Engineer: The target is a DUF2742 domain-containing protein from Streptomyces: MASVAPSGVTPGDITGLWASNQVTSLLDGVDGTVPEYGSLEWVQLPPGDPRKVAAVIAAAEEFRRYVLEETWMDELHRRDPEAWHAELAANSYAPQNGTGT

The starting nanobody, numbered sequentially, is: QVQLQESGGGLVQPGGSLRLSCAASGRGFSLDSMGWFRQAPGKGREFVASITGIRGKIDYTDSVKGRFTISRDNAKNTMYLQMNNLKPEDTATYYCARWRAVLEGGVPRPKVHWGQGTQVTVSS

Predicted complex (target, then binder):
Amino acid sequence: MASVAPSGVTPGDITGLWASNQVTSLLDGVDGTVPEYGSLEWVQLPPGDPRKVAAVIAAAEEFRRYVLEETWMDELHRRDPEAWHAELAANSYAPQNGTGT
Amino acid sequence: QVQLQESGGGLVQPGGSLRLSCAASGRGFSLDSMGWFRQAPGKGREFVASITGIRGKIDYTDSVKGRFTISRDNAKNTMYLQMNNLKPEDTATYYCARWRAVLEGGVPRPKVHWGQGTQVTVSS
């Protein structure tokens, strides 16, 4: 995670900034909420409504975060399988009670 | 609410086969990593096999490599464990698990749901 160049800026930081700037530009002077990409509300937006593209960018950023999170767990599993197993056991949801203790 | 339901356990002779299923409910199944763990009486729970959600990377514990195969079917929200050439030391309660890491305060932590377990008994 902290293996970036001396400047401290990662490709992820640059991507996030670009995405934020694009969404801000697209929504300048636009009222209303941005619907979820792929929802009925999104499909019903007119083709030229800037909220269509804004929704796509937001979805892409959410997916990029999921990839980062999975990568972190996968690297832990490779690097230290016992710590990986312990981390899973320690973070079990309560409704499955008998499995995380 | 995420729920996991294992099935397919049973009593089998050494050398036999079983196929375990883990049916999941709730959203986001295709993004979640999943795995099988087992616990024999009087022992701690041990890792058996896993498959990551996004990249689909598969891992096995050494003692089951070549005998067990994990797979998933996202259309059915179901994970499977095909267990071949079963041995008495495979006797255990088998649990499925489903997780995704989440950043909390800058620290990635898994959020894990477990099934109730299904018994596999391999007896000569």

Analyst: All structures and outcomes here are computed predictions, not measurements.

Engineer: Should I prioritize Pro110Asn in the binder's CDR3?

Analyst: No, predicted binding falls sharply. Pro110 rests against the target's Met73, Glu87, Leu88 and Asn91, while the variant cannot be placed reliably. A flexible polar residue probably suits that partly greasy patch less well than proline's rigid ring.

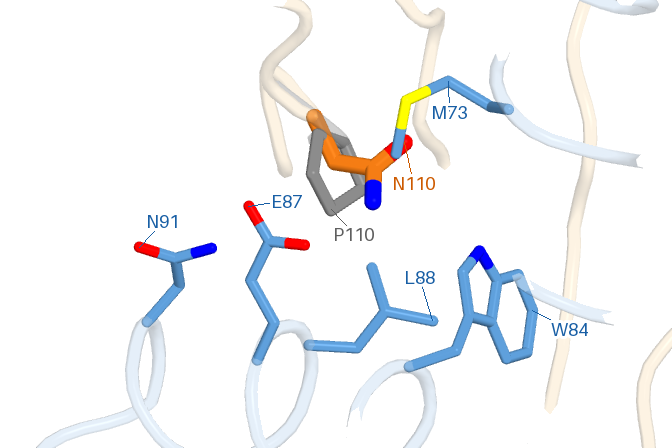
Pro110Asn, old side chain gray and new orange, with the target's Met73, Trp84, Glu87, Leu88 and Asn91 in blue. Only one of the repeated predictions is pictured each time, with dashes for its possible hydrogen bonds; the discussion ignores those that don't recur across predictions.

Engineer: What's the binding outcome of Ile58Leu in CDR2?

Analyst: A predicted improvement, so it becomes the incumbent, the design that further mutations build on. Neither side chain holds a lasting contact with the target, and the binder's Lys57 loses its salt bridge to target Asp74. The contacts don't explain the gain.

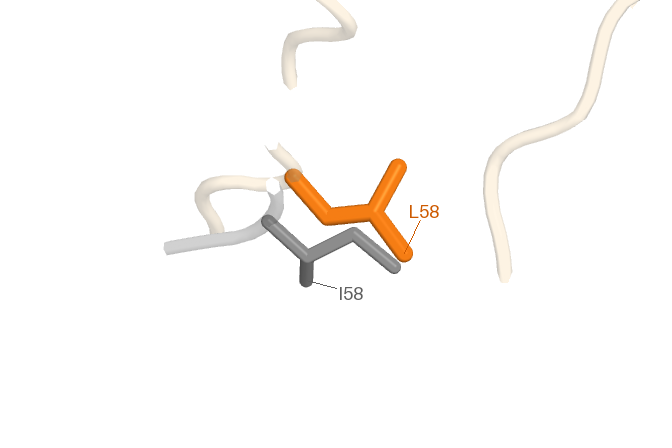
Ile58Leu, with no target residue close enough to draw.

Engineer: With Gly28Leu/Leu31Phe/Ile54Leu, in CDR1 and CDR2, would binding remain the same?

Analyst: No, it is predicted to drop steeply. Phe31 keeps Leu31's contacts with the target's Phe63 and Tyr66, and Leu28 stays clear. Ile54 lies against target Phe63, Tyr66, Val67 and Glu70, but Leu54 keeps only the Phe63 packing and a backbone bond to Glu70. The binder's Thr52 and Gly53 also lose their hydrogen bonds to Glu70. Isoleucine's branching may fit this helix better, though no mutation is isolated.

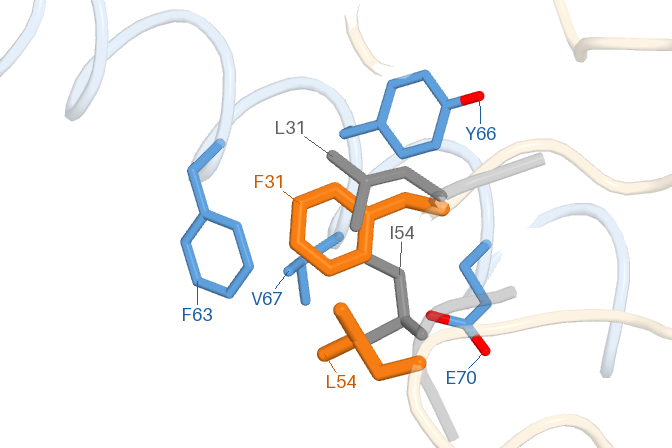
Ile54Leu and Leu31Phe with the target's Phe63, Tyr66, Val67 and Glu70.

Engineer: Should I prioritize Arg55Ile/Ala101Thr, in CDR2 and CDR3?

Analyst: No, expect far weaker binding, with no dependable placement. Arg55 forms salt bridges to the target's Glu70 and Asp74 and hydrogen-bonds to its Thr71, which isoleucine's side chain cannot do. Thr101 brings a hydroxyl to where alanine meets target Glu69 and Met73. Either could be costly.

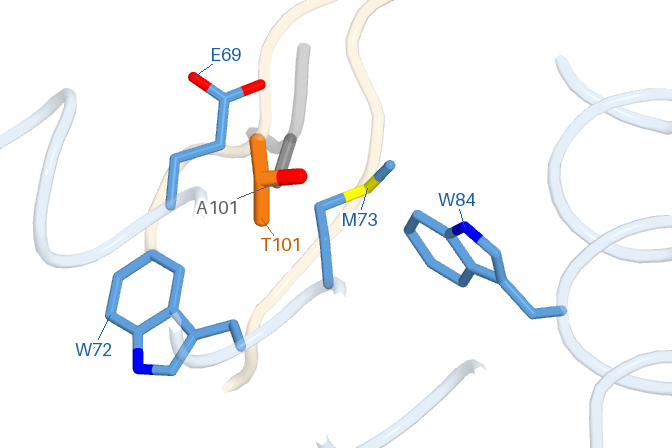
Ala101Thr with the target's Glu69, Trp72, Met73 and Trp84.

Engineer: What does Ser33Tyr/Leu103Gly, in CDR1 and CDR3, do to binding?

Analyst: It brings a large predicted reduction, and the binder's position becomes uncertain. Ser33 just grazes the target's Glu70 and Met73, where tyrosine may be too bulky. Glycine gives up Leu103's contact with target Trp72 and may loosen the loop.

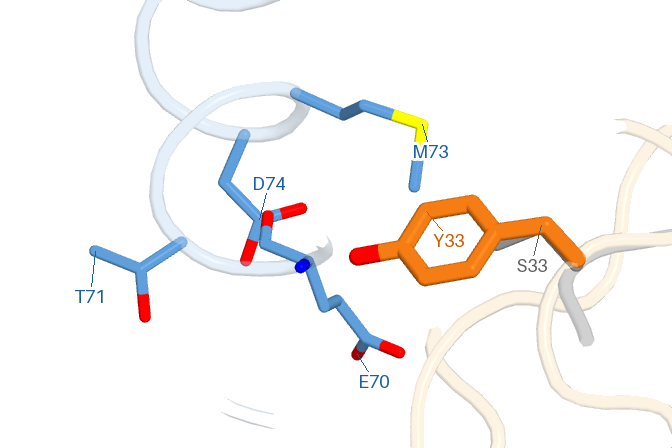
Ser33Tyr, laid onto the earlier design's pose, with the target's Glu70, Thr71, Met73 and Asp74.

Engineer: If Gly28His/Thr52Ala/Ile54Leu were the only difference from the incumbent, would binding hold?

Analyst: No, modelled binding falls a long way, and no trustworthy complex emerges. Alanine lacks the hydroxyl of CDR2's Thr52, which hydrogen-bonds to target Glu70. That is a plausible cost, but Ile54's contacts are disturbed too, and histidine adds bulk near target Tyr66.

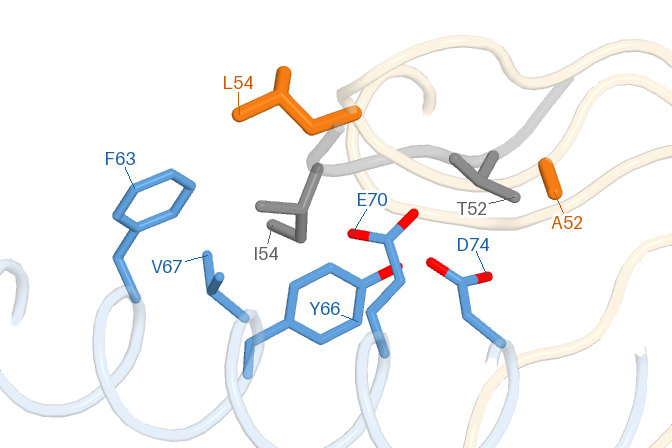
Ile54Leu and Thr52Ala with the target's Phe63, Tyr66, Val67, Glu70 and Asp74.

Engineer: Is Pro108Ile in CDR3 worth prioritizing?

Analyst: There's no particular reason to; predicted binding is about unchanged. Isoleucine keeps proline's contact with the target's Trp72 and reaches its Leu76, and the binder's Lys57 regains target Asp74. Extra contacts alone don't ensure a gain, and the incumbent stays.

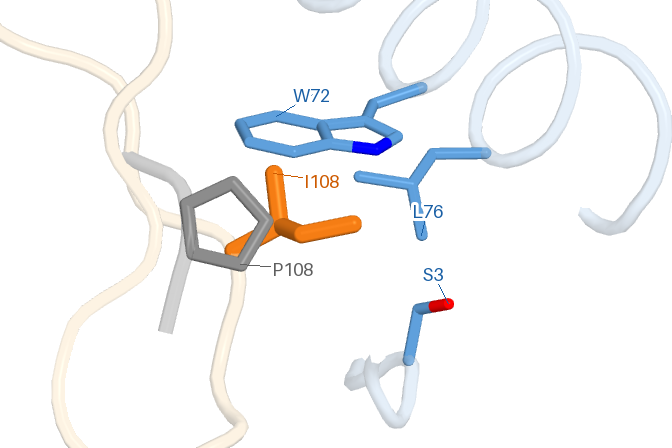
Pro108Ile with the target's Ser3, Trp72 and Leu76.

Engineer: What's the binding outcome of Asp32Pro/Ser33Gln in CDR1?

Analyst: A predicted reduction. Pro32, like aspartate, only brushes target Tyr66, while Gln33 makes fuller contact with target Met73. However, the binder's Thr52 and Gly53 lose their hold on target Glu70, so the reshaped CDR1 may be displacing CDR2.

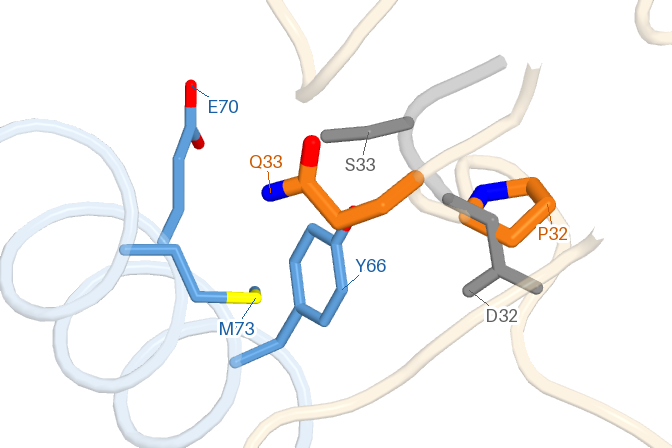
Ser33Gln and Asp32Pro with the target's Tyr66, Glu70 and Met73.

Engineer: Would binding stay the same with Ile54Leu/Leu103Arg/Arg109Val, in CDR2 and CDR3?

Analyst: No, it is computed to decrease greatly. Leu54 loses the target's Val67 and Glu70, and its backbone bond moves to target Tyr66. The binder's Thr52 lets go of Glu70 too. Arg103 abandons target Trp72, and Val109 cannot keep the salt bridge to target Glu87. The blame can't be apportioned.

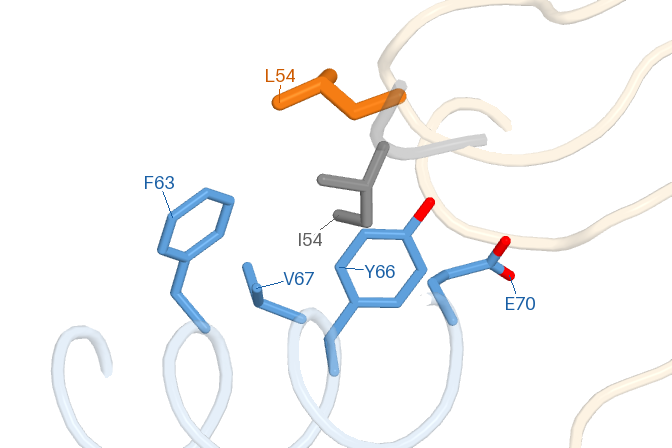
Ile54Leu with the target's Phe63, Tyr66, Val67 and Glu70.

Engineer: Should I prioritize Gly28Asn in CDR1?

Analyst: No, predicted binding falls. Glycine skims target Tyr66, whereas asparagine makes no stable contact and the binder shifts. Its framework residues Phe37 and Phe47 change partners, and its Thr52 loses the hydrogen bond to target Glu70. Glycine may permit a loop shape that other residues resist.

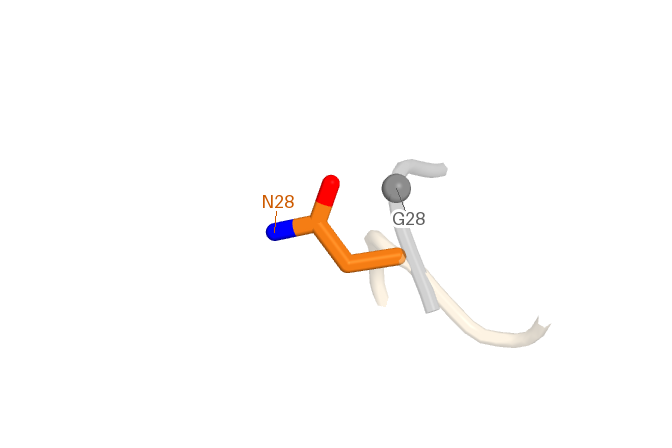
Gly28Asn, with no target residue near enough to show.

Engineer: What comes of Leu103Val in CDR3?

Analyst: No meaningful shift in predicted binding, so the incumbent stands. The shorter valine no longer reaches target Trp72, which suggests that leucine's contact there contributes little.

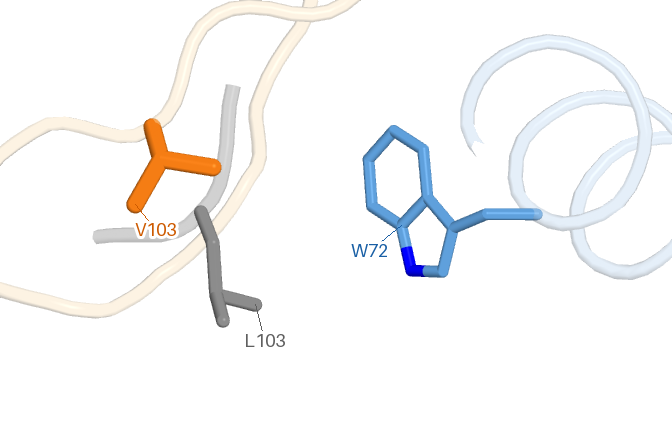
Leu103Val with the target's Trp72.

Engineer: Would Gly53Asn/Asp59Gln/Trp99Met, in CDR2 and CDR3, leave binding as it is?

Analyst: No, the prediction is a large decrease. Asn53 loses glycine's backbone bond to target Glu70. Asp59 hydrogen-bonds to the target's His77 and His85, but glutamine keeps only His77. Met99 retains target Leu88 and drops Met73. The lost polar bonds may matter, though none is tested separately.

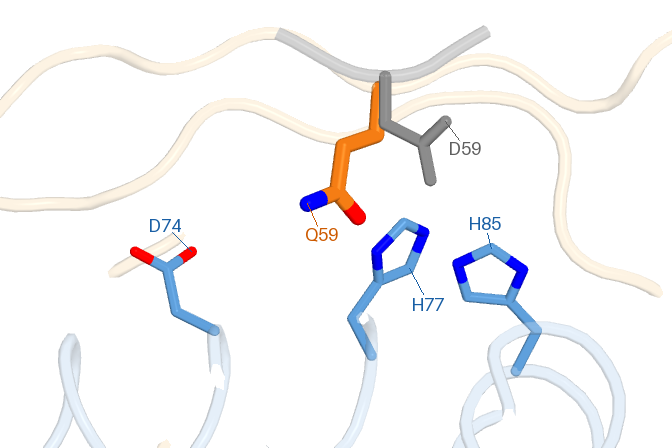
Asp59Gln with the target's Asp74, His77 and His85.

Engineer: Does Gly53Leu/Arg100Lys, in CDR2 and CDR3, deserve priority?

Analyst: No, expected binding is much weaker. Arg100 lies against target Tyr66, hydrogen-bonds to it and forms a salt bridge with target Glu69. Lysine keeps the charge but loses all of that, perhaps for want of arginine's flat, multi-donor tip. Leu53 retains the backbone bond to target Glu70, yet its bulk could also hurt.

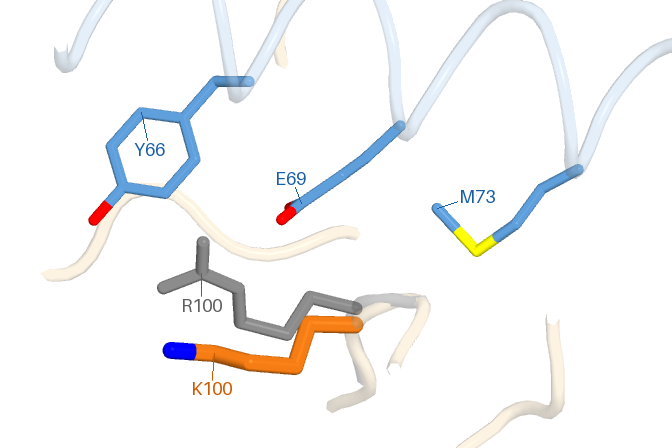
Arg100Lys with the target's Tyr66, Glu69 and Met73.

Engineer: What's the binding outcome of Trp99Ile/Pro108Ile in CDR3?

Analyst: A predicted improvement, and both join the incumbent. Ile99 keeps target Leu88 but releases Met73, while Ile108 adds target Leu76 to Trp72. The binder's Lys57 regains target Asp74, and its Arg109 loses target Glu87. Since Pro108Ile alone is neutral, the gain probably comes from Trp99Ile or the pairing, perhaps by letting the loop settle better.

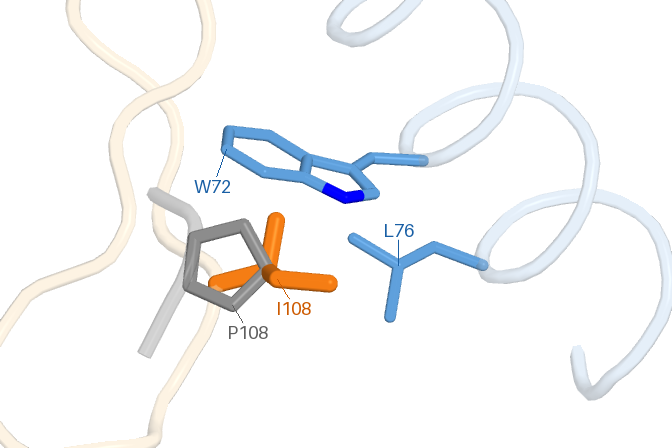
Pro108Ile with the target's Trp72 and Leu76.

Engineer: With Ile99Leu/Arg100Asn in CDR3, would binding remain the same?

Analyst: No, it is predicted to fall heavily, leaving no credible arrangement. Leucine could still offer target Leu88 a nonpolar surface, but the short, neutral asparagine cannot replace Arg100's salt bridge to target Glu69. That makes it the likelier cause, though unproven.

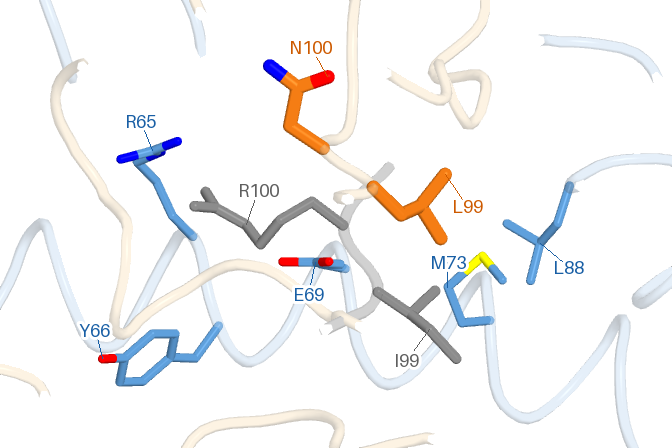
Arg100Asn and Ile99Leu with the target's Arg65, Tyr66, Glu69, Met73 and Leu88.

Engineer: Should I prioritize Gly28Gln/Ile99Gly/Pro110Gly, in CDR1 and CDR3?

Analyst: No, modelled binding drops sharply, and the binder finds no convincing position. The glycines remove Ile99's contact with target Leu88 and Pro110's ring beside target Trp84, Glu87 and Leu88. They probably slacken CDR3 too, while Gln28 may disturb CDR1.

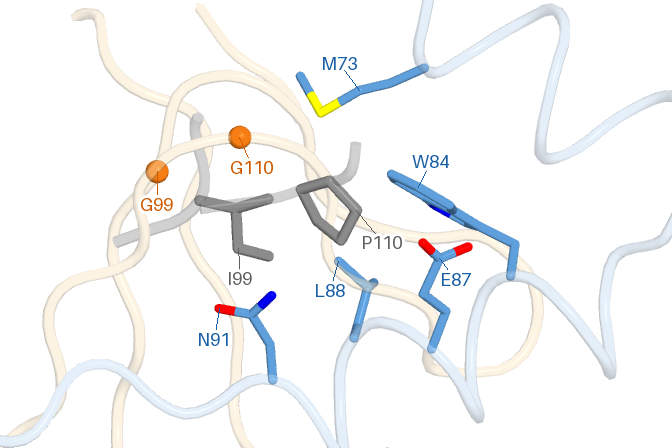
Pro110Gly and Ile99Gly, laid onto the earlier design's pose, with the target's Met73, Trp84, Glu87, Leu88 and Asn91.

Engineer: How does Asp32His/Ser33Thr/Ala101Met, in CDR1 and CDR3, affect binding?

Analyst: Predicted binding improves, and all three enter the incumbent. His32 replaces a hydrogen bond to target Tyr66 with packing, and Thr33 settles against target Met73. Met101 keeps alanine's contacts, extends to the target's Trp72 and Trp84, and adds a backbone bond to its Arg65. A long, flexible, nonpolar chain plausibly suits that aromatic patch, but the credit belongs to the set.

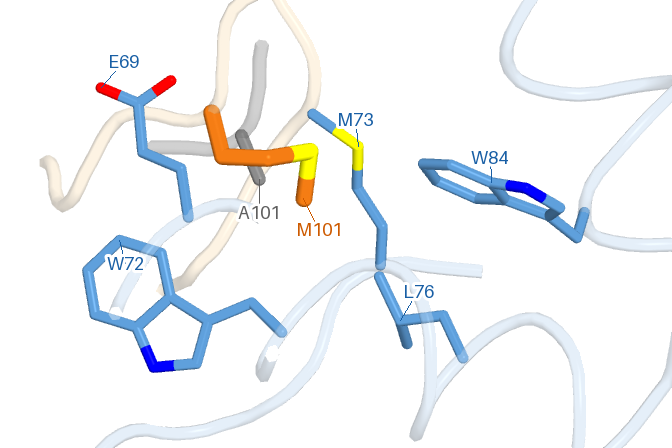
Ala101Met with the target's Glu69, Trp72, Met73, Leu76 and Trp84.

Engineer: Would binding be unchanged by Thr52Met/Ile99Leu/Pro110Leu, in CDR2 and CDR3?

Analyst: No, it is expected to decrease. Met52 touches the target's Glu70, Met73 and Asp74 but forfeits threonine's hydrogen bond to Glu70. Both leucines keep their predecessors' contacts. Elsewhere, the binder's Arg27 loses its salt bridge to target Glu36. Broader packing may not repay the lost polar bonds.

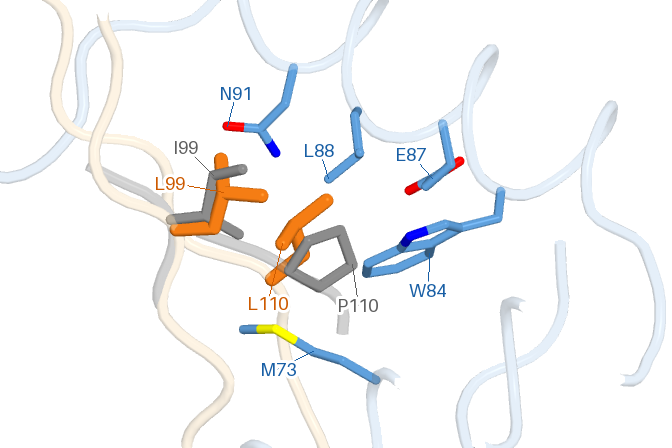
Pro110Leu and Ile99Leu with the target's Met73, Trp84, Glu87, Leu88 and Asn91.

Engineer: Should I prioritize Leu31Val/Ile108Thr, in CDR1 and CDR3?

Analyst: No, predicted binding falls. Val31 keeps target Tyr66 but no longer reaches Glu62 or Phe63. Thr108 keeps target Trp72 but loses Ile108's contacts with target Ser3 and Ala5, including a backbone bond. Both changes shrink nonpolar surface, a likely cost.

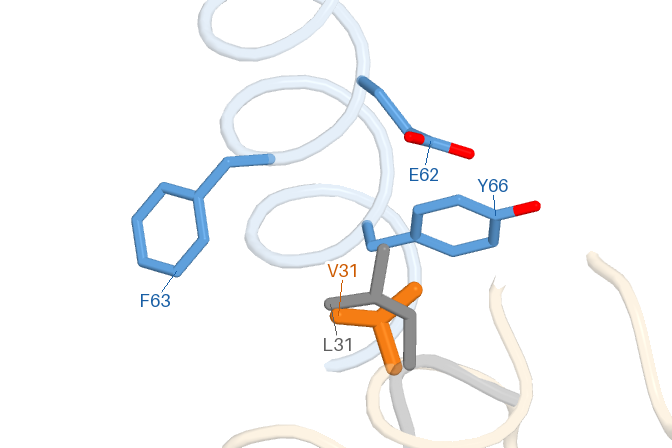
Leu31Val with the target's Glu62, Phe63 and Tyr66.

Engineer: Which design is best overall?

Analyst: The one carrying Asp32His/Ser33Thr/Ile58Leu/Trp99Ile/Ala101Met/Pro108Ile, confidently modelled and predicted to bind far better than the start: QVQLQESGGGLVQPGGSLRLSCAASGRGFSLHTMGWFRQAPGKGREFVASITGIRGKLDYTDSVKGRFTISRDNAKNTMYLQMNNLKPEDTATYYCARIRMVLEGGVIRPKVHWGQGTQVTVSS

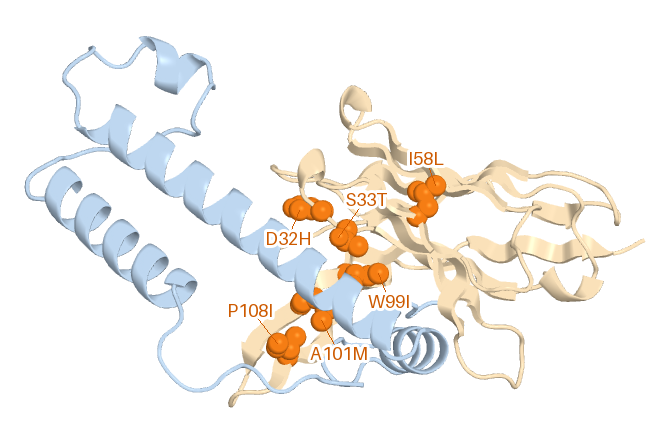
The final complex, target pale blue and binder pale orange, with side chains changed from the start as orange spheres.

Engineer: What does this target want from a binder?

Analyst: The predictions favor polar partners for its acidic helix face. The binder's Thr52 and the backbone of residues 53 to 55 hydrogen-bond to target Glu70, Arg55 and Lys57 pair with target Asp74, and Arg100 with target Glu69. Binder Asp59 supplies hydrogen bonds to the target's His77 and His85.

They also favor well-fitted nonpolar side chains: binder Leu31 and Ile54 at target Phe63 and Tyr66, Met101 and Ile108 at target Trp72, and Ile99, Pro110 and the framework's Phe37 and Phe47 around target Leu88. Binder position 103 tolerates valine.

The single-mutation steps argue against asparagine at binder positions 28 and 110. With less certainty, because the mutations come in groups, the predictions disfavor replacing Gly53, Ile54 or Arg100, adding glycines to CDR3, or loosening CDR2's hold on target Glu70.